# Antibody replacements at the V-type domain of human IgSF5

The target is the Ig-like V-type domain of human immunoglobulin superfamily member 5. The site is a surface of β-strands and adjoining loops, with hydrophobic side chains among polar and charged ones.

Target sequence: NEVIEGPQNARVLKGSQARFNCTVSQGWKLIMWALSDMVVLSVRPMEPIITNDRFTSQRYDQGGNFTSEMIIHNVEPSDSGNIRCSLQNSRLHGSAYLTVQ

Starting antibody Fv: VH: QVQLVQSGAEVKKPGASVKVSCKASGYTFTDYSIHWVRQAPGQGLEWMGYISKGNGIAKYAQNFQDRVTMTRDTSISTAYMELSRLRSDDTAVYYCARENDADTYEGFAYWGQGTTVTVSS VL: DIVMSQSPSSLSASVGDRVTITCKSSQSELESEVIKSTLAWYQQKPGKSPKLLIYWGSTRASGVPDRFSGSGSGTDFTLTISSLQPEDFATYYCQQQILSVTFGQGTKLEIK

A model of the two together, with the target as the first chain:
């Protein structure tokens, strides 16, 4: 129930994919991904909650820790901004920046 | 001690522009985003957009995308919202607001007093 | 954009009554936990700025009396006032922050 490792800054080309990882400890119930401070994708332990076709996720389990990968498809320059992963009802989060060229 | 103090009421004709200011105090201005919300007479609250903490990049609600500009002057801790090509249905009270805490989805705990903008022919 | 529909649009109640105001999301039931995690409730009295009451669906903001509580499941979220006081006359709004910020249309509460 904490963010062990947050996403890292990324610089990607218009039209490609941007990928961000967020690793959390066991006991988490909901991970929320935000682009420019608005939630765009969420992940439950069993499956993601997808709110928009451009935002999808993959999951990776490693020794009791959980890594959520958010994938932003067909990025546009207007997608540039703050990337955040956060835990439900928590001030714990990791942040990064997306730059689309 | 967080305070958001807005500029005074404005009366405008259709087609004009209005620029509302929001002066912040009691916190580090660049650590928090400023949101703009309006309320037409007898109507509900309508989010217009925000200007982000840190680098000051603005993002606008779709309905206002082509008519609104949000800026700030960090040297005087002041945010601005400018709405152009005013119509009579832009008559409203315009508020600035700040989140309870940054980046946590804790709602808007701090609001300016509101600025009444009247657009009349 | 996600639409937040409030009901009722208005109601009258007596001091001491239990009052429930509902906010319903246009999103599916699968997204209820996400909506709840960005959900806030506000009180607005005539001529005044909105006042934050509840965030994260059920957490009371600082200084908000115990009689205010928030809950929700599926697409339905509620604000409950357990024992209505004269100062609770106001309009109440829900708000969410997925993809954009949207408010419910408001519920006007009149005290009799």

Numbering is sequential along each chain. Initially, the heavy chain meets target S36 to V39, R84 and R91, while the light chain covers target L30, I49 and Q88 and pairs its backbone with V39. All structures and binding outcomes here are computed, with no experiment behind them. Each mutant is built from and compared with the reference, the best design so far.

## Light-chain E to Y at position 31 and L to N at position 99

Together, these replacements produce tighter predicted binding than the starting design. Light-chain Y31 keeps the contact with target I49, adds T51 and hydrogen-bonds to the I50 backbone. Light-chain N99 preserves the backbone pairing with target V39, trading contact with V40 for hydrogen bonds to T51. This comparison cannot divide the credit, and both enter the reference.

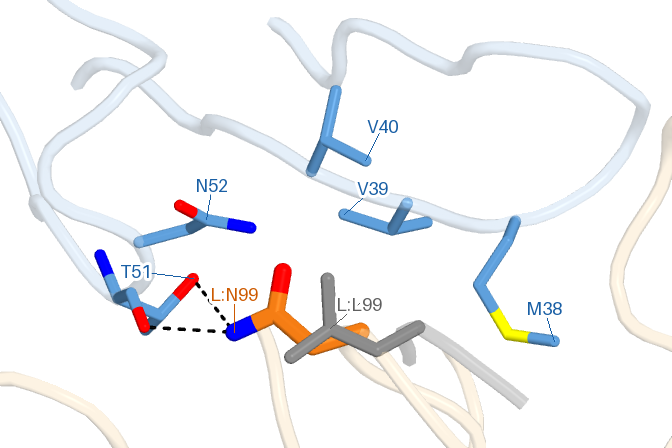
Light-chain L to N at position 99 near target V39, V40 and T51, with the old side chain gray, the new one orange and target residues blue. Only one of the repeated predictions is pictured each time, with dashes for its possible hydrogen bonds; the text follows the consensus of the predictions, so the two can differ.

## Heavy-chain S to Q at position 52

This mutant is predicted to be neither stronger nor weaker than the reference. Serine only grazes target S36, whereas glutamine rests against it and forms a hydrogen bond. That bond may merely repay the cost of displacing water. Serine stays.

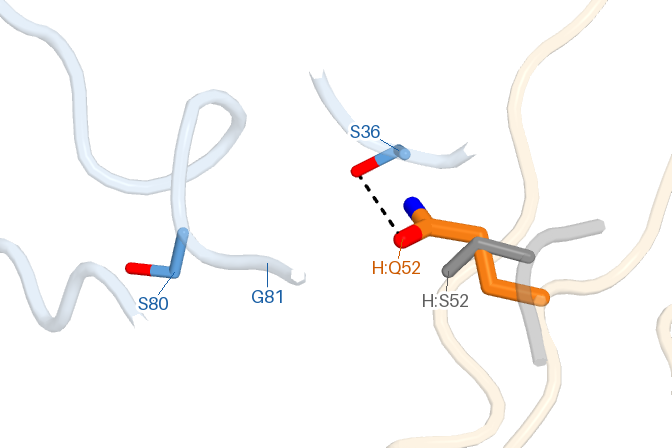
Heavy-chain S to Q at position 52, with target S36, S80 and G81.

## Light-chain N to L at position 99

Restoring leucine compromises predicted affinity. It keeps the backbone pairing with target V39 and touches V40 and T51, but loses the hydrogen bonds to T51's backbone and side chain. Those bonds seem worth more than hydrophobic contact here, and asparagine is retained.

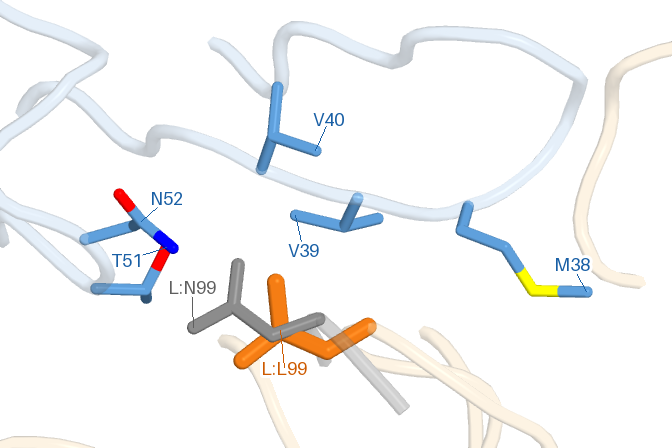
Light-chain N to L at position 99, with target V39, V40 and T51.

## Heavy-chain I to N at position 57

Compared with the reference, this replacement produces equivalent modelled binding. Isoleucine's contact with target S78 gives way to a hydrogen bond to the S80 backbone, apparently an even exchange. The reference keeps isoleucine.

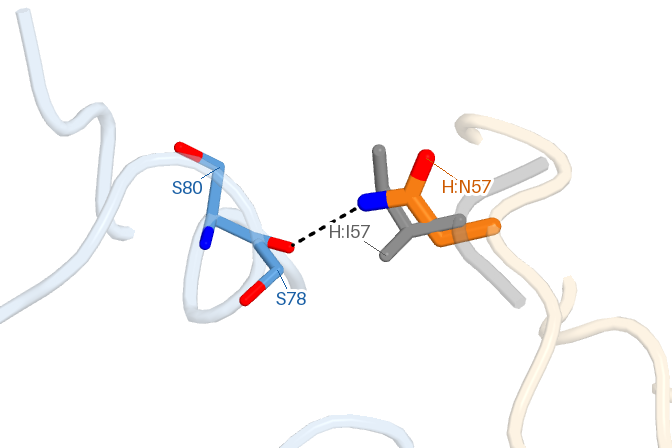
Heavy-chain I to N at position 57, beside target S78 and S80.

## Heavy-chain Y to V at position 50 and T to A at position 104

The double mutant is expected to bind about as well as the reference. Heavy-chain V50 loses tyrosine's hydrogen bond to the target S36 backbone and scarcely reaches M38, while heavy-chain A104 still touches target R91. New contacts nearby, including a hydrogen bond from heavy-chain S52 to target N82, may compensate. Neither replacement is kept.

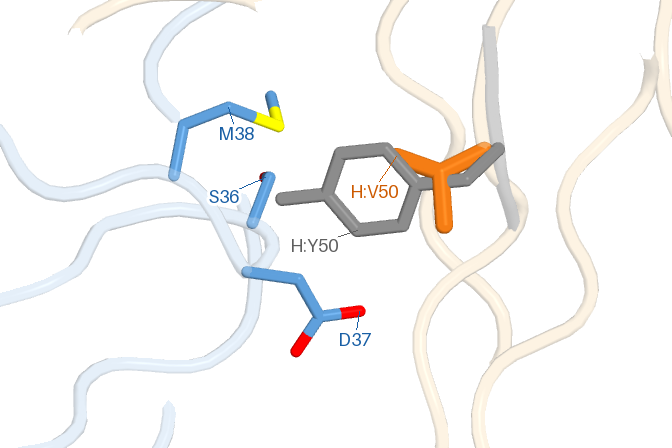
Heavy-chain Y to V at position 50 near target S36, D37 and M38, with the old binder laid onto the new pose.

## Light-chain E to I at position 33 and N to H at position 99

Introduced together, these lower the computed affinity. Light-chain I33 lies against target L30, R44 and Q88, which glutamate only skims. Light-chain H99 still hydrogen-bonds to target T51, but no longer to its backbone. That loss fits the leucine result, although isoleucine could also be responsible. Both are dropped.

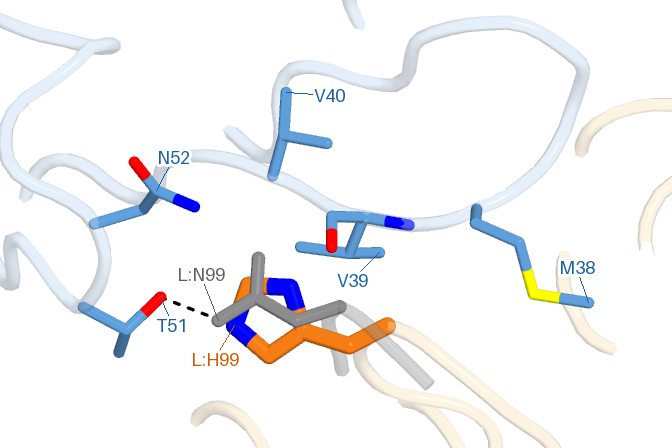
Light-chain N to H at position 99, with target V39, V40 and T51.

## Light-chain V to I at position 34

This replacement produces looser predicted binding. Valine nestles among target L30, M32, S42 and I49; isoleucine keeps only S42 of these and picks up V39. The extra methylene probably spoils a close fit, so valine stays.

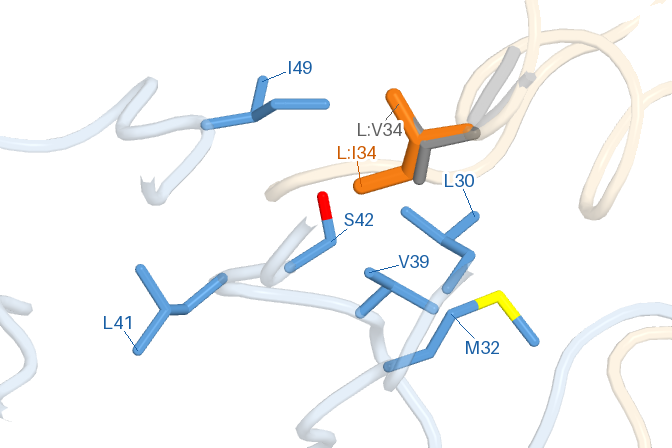
Light-chain V to I at position 34, among target L30, M32, V39, S42 and I49.

## Light-chain L to V at position 30

This mutant is modelled as the weaker binder. Leucine spans target R44, E47 and I49, whereas valine offers just a backbone hydrogen bond to R44. The shorter side chain seems unable to cover that surface, and leucine remains.

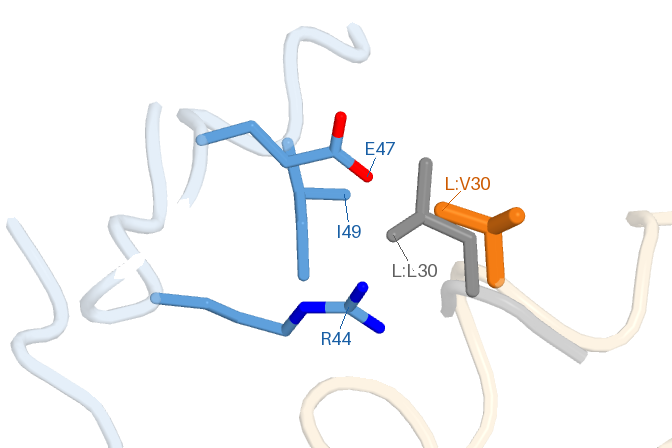
Light-chain L to V at position 30, with target R44, E47 and I49.

## Heavy-chain N to T at position 55

With threonine here, predicted affinity is conserved. It stays against target Y97 but gives up asparagine's hydrogen bonds to Y97 and the S80 backbone, suggesting that they contribute little overall. The reference is unchanged.

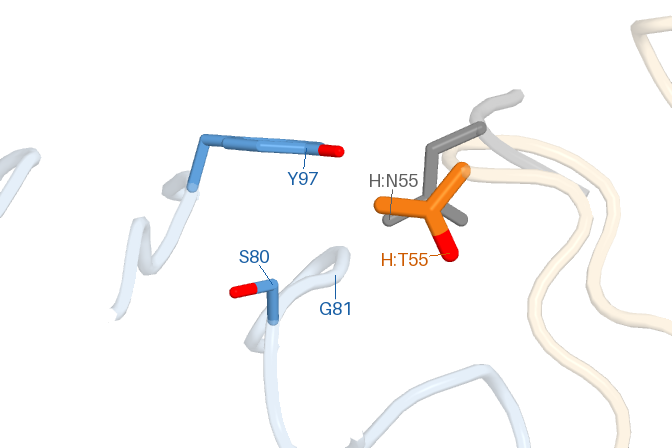
Heavy-chain N to T at position 55, with target S80, G81 and Y97.

## Heavy-chain N to Y at position 55 and light-chain V to I at position 34

The pair produces looser computed binding than the reference. Heavy-chain Y55 still touches target Y97, but hydrogen-bonds to T99 in place of S80 and Y97. Light-chain I34 again loses target L30, M32 and I49. Being unfavorable alone, isoleucine is the likelier cause. Neither goes forward.

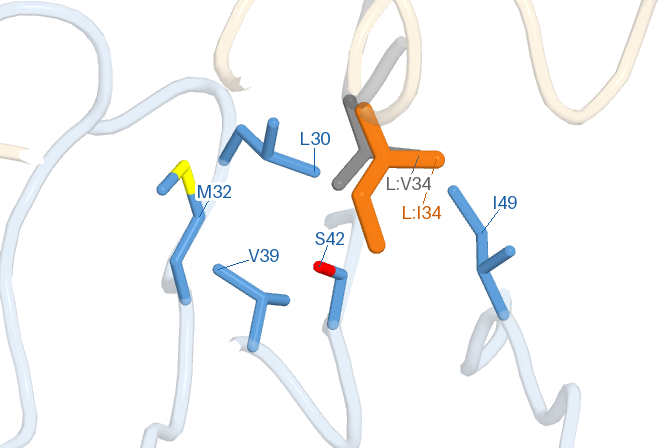
Light-chain V to I at position 34, with target L30, M32, V39, S42 and I49.

## Light-chain N to G at position 99

The glycine mutant is predicted to be the weaker binder and is set aside. Backbone pairing with target V39 survives, but this position loses all contact with T51. Glycine, histidine and leucine all lack asparagine's bond to the T51 backbone, which points to that bond as important.

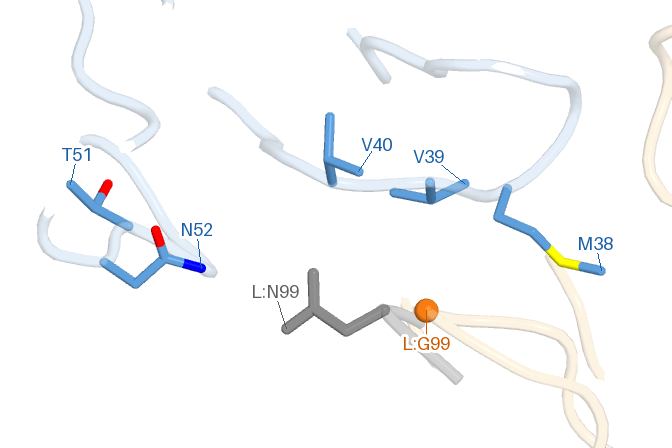
Light-chain N to G at position 99, with target V39, V40 and T51.

## Heavy-chain S to V at position 52

Introducing valine improves predicted affinity. It sits against target S36, which serine hardly reaches. Glutamine also reaches S36 without benefit, so the advantage may lie in filling the gap with a compact, nonpolar side chain that has little flexibility to lose. This mutant becomes the reference.

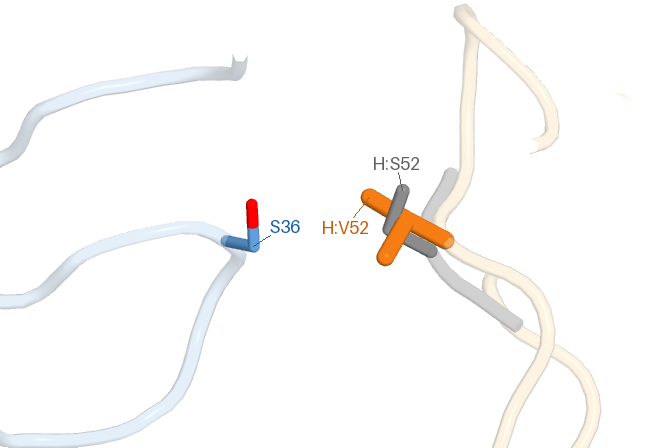
Heavy-chain S to V at position 52, beside target S36.

## Heavy-chain K to R at position 53 and D to Y at position 103

These replacements produce tighter modelled binding. Heavy-chain R53 preserves lysine's salt bridge to target D37, though it approaches the positive R84. Heavy-chain Y103 forfeits aspartate's salt bridge to target R84, keeps the backbone hydrogen bond, and lies against both R84 and H93. It also removes a negative charge near target D37. Reduced repulsion and aromatic contact could explain the gain, but neither replacement is tested alone. Both join the reference.

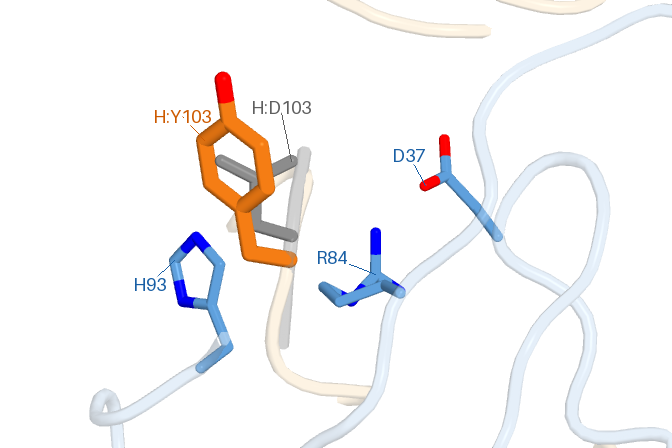
Heavy-chain D to Y at position 103, with target D37, R84 and H93.

## Heavy-chain N to T at position 55 and light-chain Y to L at position 31

This mutant is expected to bind more weakly than the reference. Heavy-chain T55 again sheds the hydrogen bonds to target S80 and Y97. Light-chain L31 touches target I49 and T51 but cannot bond to the I50 backbone, and neighboring light-chain L30 loses its hold on target R44, E47 and I49. Since threonine alone is neutral in an earlier reference, suspicion falls on leucine. Neither is kept.

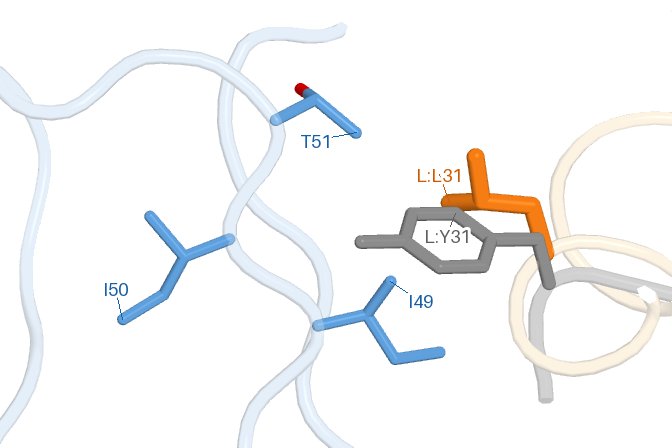
Light-chain Y to L at position 31, with target I49, I50 and T51.

## Heavy-chain Y to S at position 50 and light-chain Y to N at position 31

Together, these severely compromise predicted affinity. Heavy-chain S50 lets go of target S36 and M38. Light-chain N31 loses target I50 and T51 and only brushes I49, while light-chain L30 loses target R44 and E47. Removing both rings probably loosens both chains' grip, although their shares are unknown and an earlier mutant tolerates valine at heavy-chain position 50. The tyrosines stay.

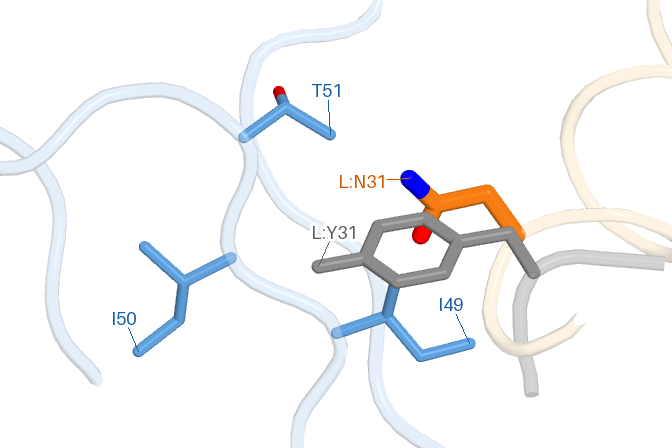
Light-chain Y to N at position 31, with target I49, I50 and T51.

## The final design and what the target favors

The best design carries light-chain Y31 and N99 with heavy-chain V52, R53 and Y103. Its interface is confidently modelled, and its predicted binding is far better than the starting design's.

Final sequence: VH: QVQLVQSGAEVKKPGASVKVSCKASGYTFTDYSIHWVRQAPGQGLEWMGYIVRGNGIAKYAQNFQDRVTMTRDTSISTAYMELSRLRSDDTAVYYCARENDAYTYEGFAYWGQGTTVTVSS VL: DIVMSQSPSSLSASVGDRVTITCKSSQSELYSEVIKSTLAWYQQKPGKSPKLLIYWGSTRASGVPDRFSGSGSGTDFTLTISSLQPEDFATYYCQQQINSVTFGQGTKLEIK

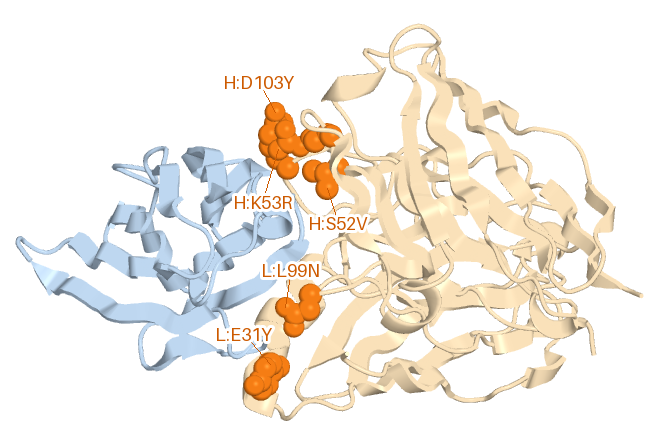
The final complex, with the target pale blue, the binder pale orange and side chains that differ from the start as orange spheres.

On the light chain, the predictions favor asparagine at 99, bonded to target V39 and T51, over leucine, glycine and probably histidine. They also favor closely matched hydrophobic shapes around target I49: leucine at light-chain 30 and valine at 34. Paired replacements suggest that light-chain 31 wants tyrosine, which offers both a ring and a hydrogen bond.

On the heavy chain, they favor compact valine at 52 against target S36, and arginine at 53 together with tyrosine at 103 around target D37, R84 and H93. Heavy-chain Y105 contacts target M32, V39 and R84, and heavy-chain E106 pairs with target R91, though neither is varied. Heavy-chain 55 and 57 tolerate threonine and asparagine, respectively.

The predictions argue against shortening light-chain L30, enlarging light-chain V34, or exchanging both heavy-chain Y50 and light-chain Y31 for small polar residues.